Designing a minibinder against the HSDR_N domain

A phenylalanine stood out in the target site, on a helix beside a strand that carried tyrosine, isoleucine and arginine. The target was the N-terminal domain of a type I restriction enzyme R protein (HSDR_N) from Flavobacteriaceae, and the binder had 64 residues. All structures and effects on binding described here were computational predictions, and none was measured.

Target sequence: MLITMIETDKLENTEIILKSISYLESRGFTNIKADATDCEIPKSYIRKSTGAKITPDIVAMKNGRKYFFEISLKSDKPKLLKSKWLFLDTLSRMNSNRFRIITTKGHFKFTADMLDDINLSNKTPIKI

Starting binder: QEEKKDKKYYRMMLSFYSIMDPKYYEEAKEAYKTGDKKKFRELVKIVKKQRKEYLEEFDVNLLQ

Computed backbone of the complex, before any changes:
């Protein structure tokens, strides 16, 4: 009955998570939470009616502001990913947080298509 | 200033409604494109309420 979280290729996901953390540290982000060694895992949000579980890929702080980061890699479950991004975008707008997308070579078109599909094309992805 | 704020709300409505409600998605597009300020303001109030209700569907004690 646990709603399946969106998953990506384990090896590529691990490499990209670590690279993203290093990038964010170099950009002045602190208190970084992620599913990575030596990181606290971000808190999850559970939709009461369905049990659906949403865990941001990375949460971090910069200049007193909380950021949610989602790593965008090609997925065969784009509907679930769009729902996750919609939630994080909505939450961030309501709480004056920031929501950004991280992606990398080989995933730019997928990422652009995803953002376009939910009318977030004005969000420029972070390309690492 | 007001047009920049309206543009922010318009983009937010399109993103939210692209998944949440196709009818409101089309209403937002029509109101913005035709310059129907009264209808657009009504939609801003509606989407603010709908976003709050949407987030309340989640178990969000402290949210952080």
């Amino acid at each position: 009955m646990l709603i399946t979280m969106i998953e990506t290729d384990k090896l590529e996901n691990t490499e990209i998570i670590l690279k993203s953390i290093s990038y964010l540290e170099s950009r002045g982000f602190t208190n970084i939470k992620a599913d990575a060694t030596d990181c606290e895992i971000p808190k999850s949000y559970i939709r009461k009616s369905t049990g659906a579980k949403i865990t941001p890929d990375i949460v971090a702080m910069k200049n007193g502001r909380k950021y949610f980061f989602e790593i965008s890699l090609k997925s065969d479950k784009p509907k679930l990913l769009k729902s996750k991004w919609l939630f994080l975008d909505t939450l961030s707008r309501m709480n004056s947080n920031r929501f950004r997308i991280i992606t990398t070579k080989g995933h730019f078109k997928f990422t652009a298509d995803m953002l376009d599909d939910i009318n977030l094309s004005n969000k420029t992805p972070i390309k690492i | 200033q007001e047009e920049k704020k309206d543009k922010k709300y318009y983009r937010m409505m399109l993103s939210f409604y692209s998944i949440m409600d196709p009818k409101y998605y089309e209403e937002a597009k029509e109101a913005y494109k035709t310059g129907d300020k009264k209808k657009f303001r009504e939609l801003v109030k509606i989407v603010k309420k709908q976003r709050k209700e949407y987030l309340e569907e989640f178990d969000v004690n402290l949210l952080q």

In the starting model, binder helix 1 lay against target Leu86, Arg93 and the stretch from Ile118 to Leu120. Helix 3 covered target Phe87, Thr90, Leu91 and Met94, and the loop after it followed the target strand from Tyr45 to Arg47. Each design was made from the best sequence so far, called the parent sequence, and compared with it.

F58R was expected to weaken binding greatly. Binder Phe58, just past helix 3, had nestled among target Tyr45, Ile46, Arg47, Ile54 and Phe87, whereas the arginine version could not be placed reliably on the target. A positive charge probably suited this largely hydrophobic pocket poorly, and the substitution was dropped.

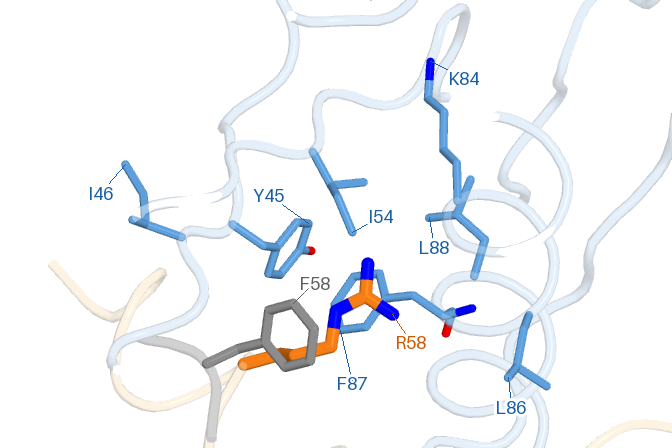
F58R laid onto the parent's pose, with the old side chain in gray, the new one in orange, and target residues including Tyr45, Ile54 and Phe87 in blue. Throughout, dashed lines are the polar contacts of just the one model drawn; a bond that most other predictions lack is treated as absent in the text.

For S15Q, the predicted verdict on binding was unfavorable. Serine and glutamine at this helix 1 position both touched target Leu120. Elsewhere, binder Tyr25 lost its packing against target Asn119, although the binder's loop gained contacts. The longer side chain may have fitted less well, and serine stayed.

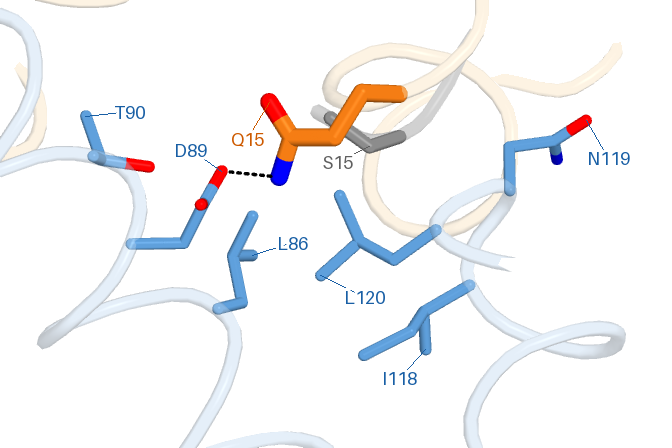
S15Q with target Leu86, Asp89, Thr90 and Ile118 to Leu120.

With R11L and F58V swapped in, the binder ended up far weaker in the prediction. Binder Arg11 had only grazed target Asn122, while Phe58 had filled the pocket, and the new design had no dependable binding position. Loss of the ring was the likelier cause, though the pair could not prove it. Neither substitution was kept.

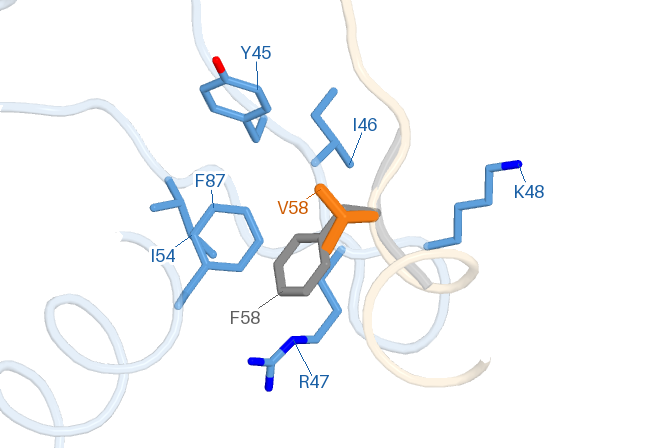
F58V with target Tyr45 to Lys48, Ile54 and Phe87.

Variant L55E behaved in the model as a severely compromised binder and was discarded. Leu55 on binder helix 3 had rested against target Phe87, Thr90, Leu91 and Met94, but glutamate held no consistent contact. The binder shifted, and helix 1 lost contacts with target Lys82, Asn119 and Leu120. Burying a carboxylate against this nonpolar patch was probably too costly.

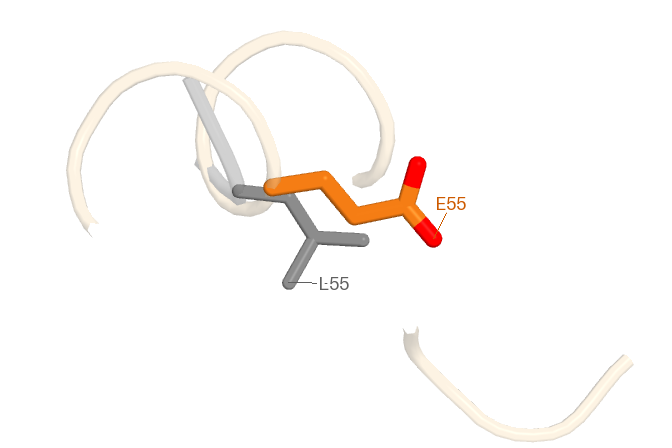
L55E with the old binder laid onto the new pose, where no target residue was near enough to draw.

L63W was expected to leave binding about as it was. Leu63, near the binder's C terminus, had no regular partner, and tryptophan only brushed target Met94 and Asn95. A large ring apparently added little without being buried, so the parent sequence stood.

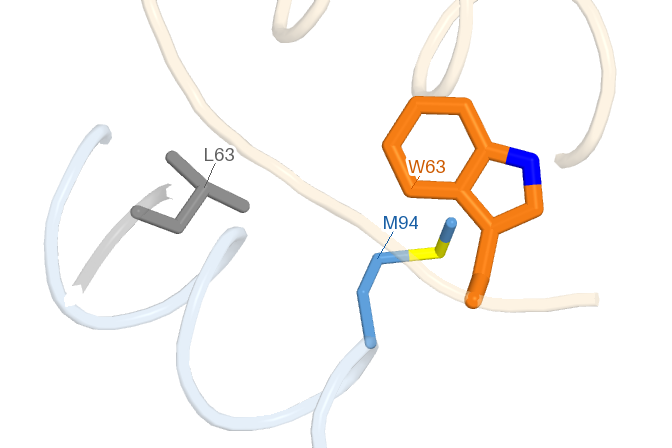
L63W near target Met94, with the old binder laid onto the new pose.

For R11H with E57S, the computed verdict was neutral. Binder position 11 traded a glancing contact with target Asn122 for one with Asn119. At the end of helix 3, binder Ser57 lost the salt bridge to target Arg47 but kept the backbone hydrogen bond to Lys48. The salt bridge thus seemed dispensable, unless other changes compensated. The pair was not adopted.

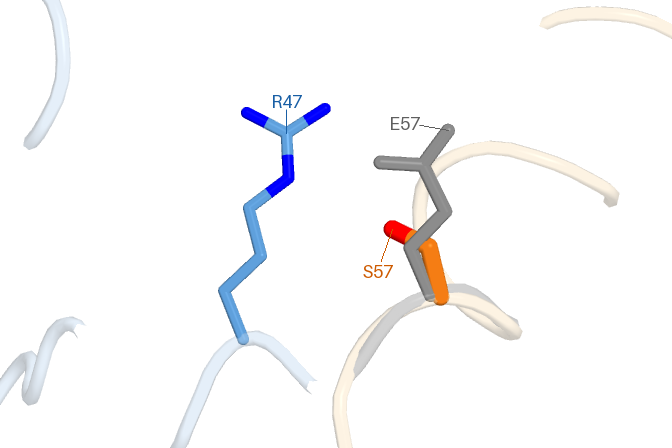
E57S beside target Arg47.

Swapping in Y54W and V60W gave a much weaker predicted binder. On helix 3, binder Trp54 added target Leu86 to the tyrosine's contacts with Phe87 and Thr90, and in the loop Trp60 reached target Lys43 as well as Tyr45. However, binder Ser15, Met20 and Tyr25 lost contacts with target Leu120, Leu86 and Asn119, respectively. Bulk at either position may have disturbed the fit, and both substitutions were rejected.

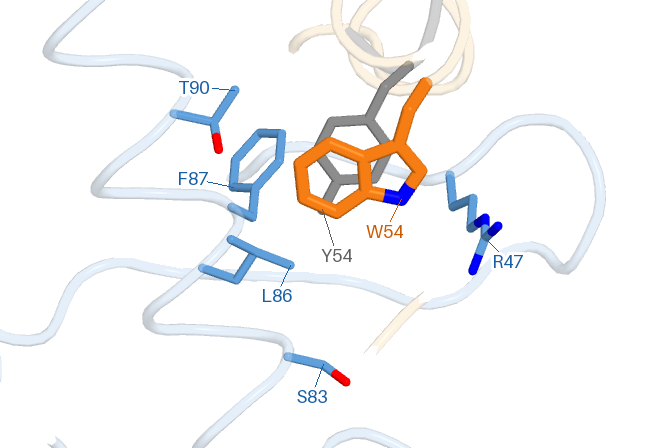
Y54W with target Arg47, Ser83, Leu86, Phe87 and Thr90.

The variant carrying E57Q and D59N behaved as an improved binder in the model. Binder Gln57 replaced the salt bridge to target Arg47 with a hydrogen bond. Binder Asn59 kept its backbone pairing with target Ile46 and added both packing and a further hydrogen bond to that residue's backbone. Along the loop, binder Val60 now reached target Phe87 and Leu91, and the backbone of Asn61 bonded to target Asn95. Neutral amides may have let the loop settle more closely, although neither could be credited alone. This design became the parent sequence.

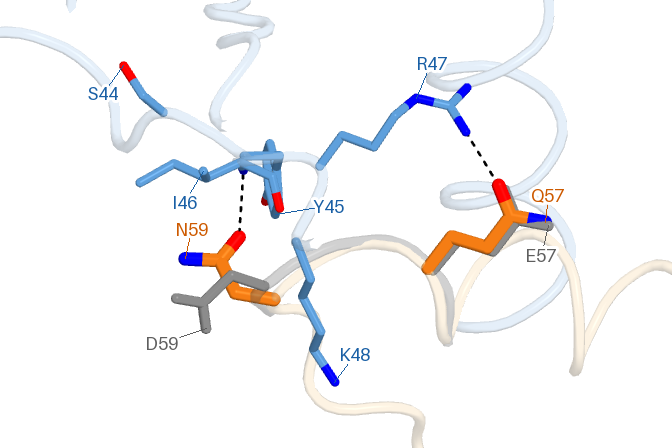
E57Q and D59N beside target Ser44 to Lys48.

R51M was expected to improve binding. Arg51 on binder helix 3 had touched target Thr90 and Met94, and methionine kept those contacts while also reaching Arg93. A flexible, uncharged side chain plausibly packed there without bringing a positive charge near the target's arginine. Met51 was carried forward.

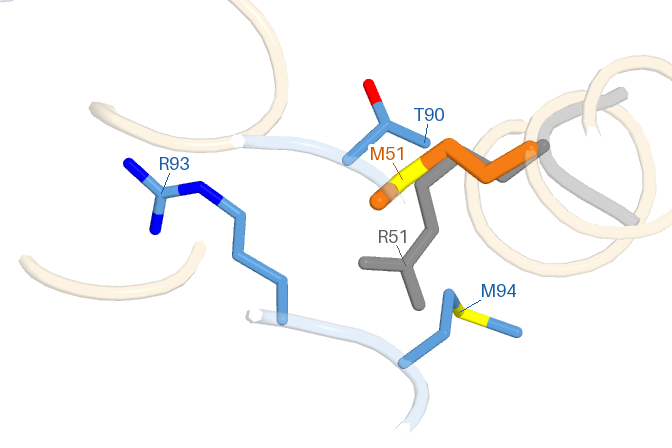
R51M with target Thr90, Arg93 and Met94.

For S15T, the predicted verdict was favorable. In this parent, binder Ser15 touched target Leu120 and hydrogen bonded to the backbone of Ile118. Threonine did the same and also bonded to the backbone of target Asn119, although binder Ser18 lost contact with Ile118. Its branched shape may have held the hydroxyl in a better orientation. Thr15 joined the parent sequence.

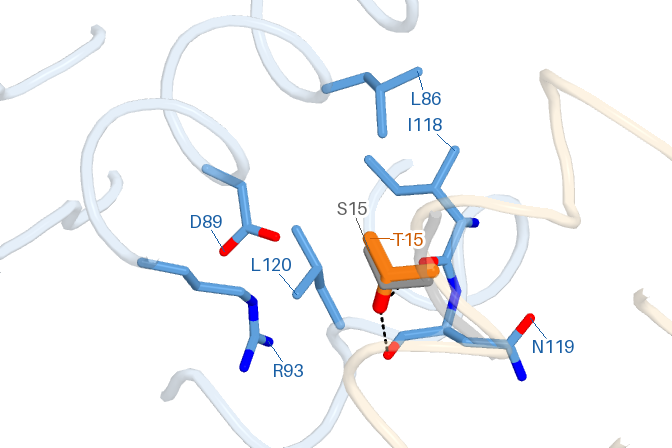
S15T with target Leu86, Asp89, Arg93 and Ile118 to Leu120.

With F58Y swapped in, the design was predicted to bind much like the parent sequence. Tyrosine preserved the ring's contacts with target Ile46, Arg47, Ile54 and Phe87 and added Tyr45, which Phe58 no longer touched in this parent. The pocket seemed to accept either aromatic ring, and phenylalanine was retained.

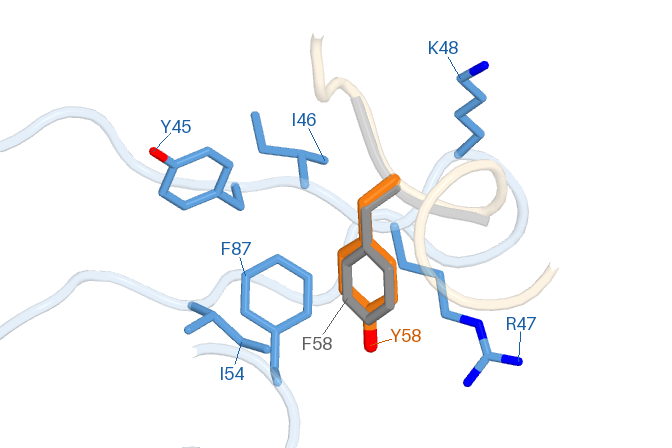
F58Y among target Tyr45 to Lys48, Ile54 and Phe87.

The variant combining T15R and N59L behaved as a badly compromised binder in the prediction. Binder Arg15 lost the hydrogen bonds to the backbone of target Ile118 and Asn119 and brought its charge close to target Arg93. Binder Leu59 kept the backbone pairing with target Ile46, but gave up the additional hydrogen bond and leaned on Lys48 instead. Either substitution could have contributed, and neither was kept.

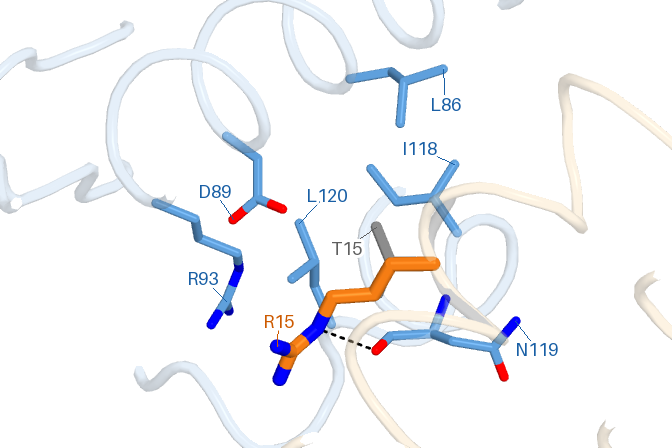
T15R with target Leu86, Asp89, Arg93 and Ile118 to Leu120.

F58R together with N61S was expected to weaken binding sharply, and the pair was dropped. Binder Phe58 had occupied its pocket and the Asn61 backbone had bonded to target Asn95, but the new complex was too uncertain to assign contacts. Since F58R alone had done similar damage earlier, arginine was probably enough to explain the result.

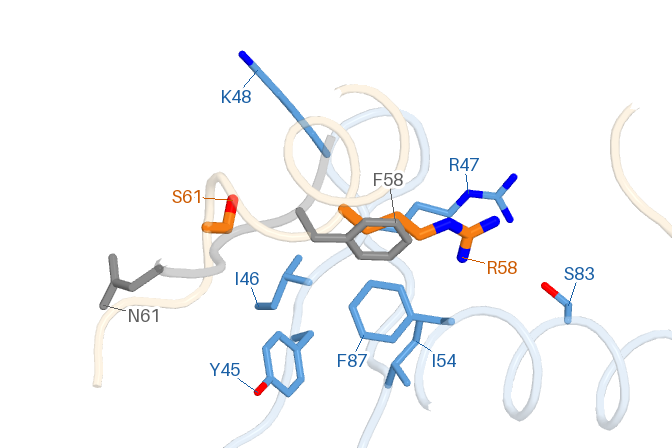
F58R and N61S with target Tyr45 to Lys48, Ile54, Ser83 and Phe87.

For F58N, the computed verdict was unfavorable. Of the ring's target partners, asparagine retained only Phe87, and neighboring binder Asn59 lost its backbone pairing and packing with target Ile46. This suggested that the ring both filled the pocket and helped hold the loop against the strand. The parent sequence was unchanged.

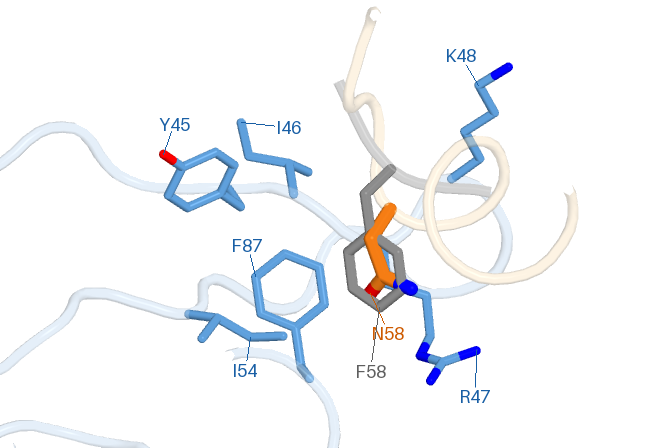
F58N with target Tyr45 to Lys48, Ile54 and Phe87.

Swapping in T15Q left a far weaker binder in the model. Glutamine still touched target Leu120 and reached Asp89, but the hydrogen bonds to the backbone of Ile118 and Asn119 disappeared. Its amide probably extended too far to replace a hydroxyl held close to the helix, consistent with S15Q. Threonine stayed.

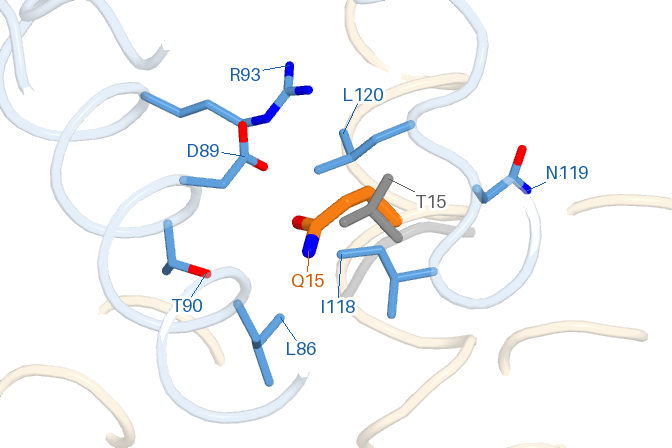
T15Q with target residues including Asp89, Arg93 and Ile118 to Leu120.

Variant F16Y behaved in the prediction as a binder equivalent to the parent sequence. Phe16 on binder helix 1 had rested on target Thr90, whereas tyrosine only skimmed Leu86 and Thr90. That contact apparently contributed little, and the substitution was not adopted.

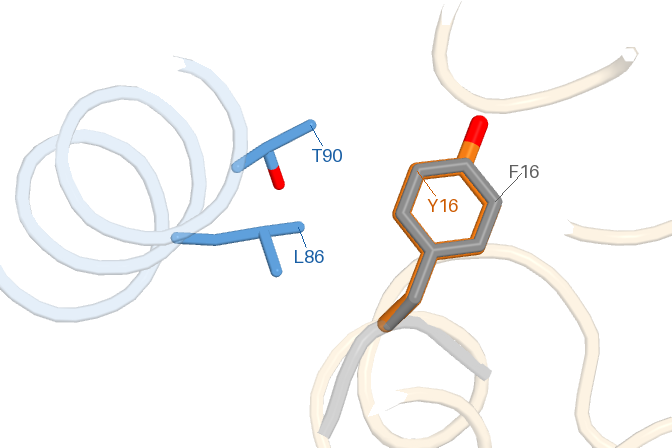
F16Y near target Leu86 and Thr90.

The best design overall carried S15T, R51M, E57Q and D59N. It was predicted to bind far better than the starting binder, and its interface was modelled with confidence.

Final binder: QEEKKDKKYYRMMLTFYSIMDPKYYEEAKEAYKTGDKKKFRELVKIVKKQMKEYLEQFNVNLLQ

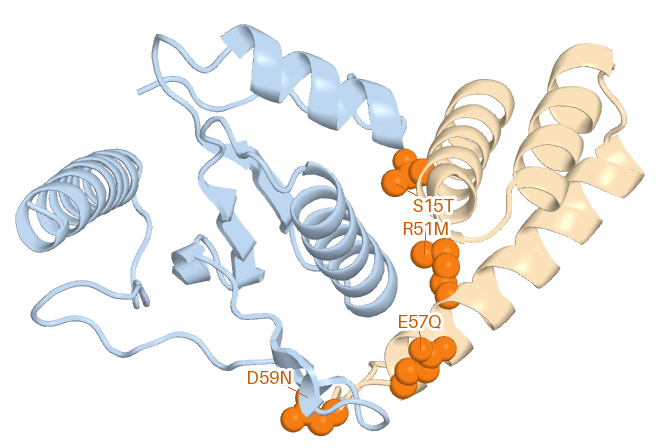
The whole final complex, with the target in pale blue, the binder in pale orange and the substituted side chains as orange spheres.

The predictions favored a hydrophobic center around target Phe87. Binder position 58 did best with an aromatic ring, either phenylalanine or tyrosine, while leucine at 55 and methionine at 51 suited the target helix around Thr90 and Met94. On either side of this center, they favored hydrogen bonds to the target backbone, from a short hydroxyl side chain at binder position 15, preferably threonine, and from the segment along the target strand, where Gln57 and Asn59 were preferred as a pair. The substitutions tried at binder positions 16 and 63 made little difference.

The predictions argued against arginine or asparagine at 58, glutamate at 55, and a long side chain such as glutamine at 15. Valine at 58, arginine at 15, leucine at 59 and tryptophans at 54 and 60 also appeared in designs with much weaker predicted binding, but each was tried only alongside another substitution, so its own share remained uncertain.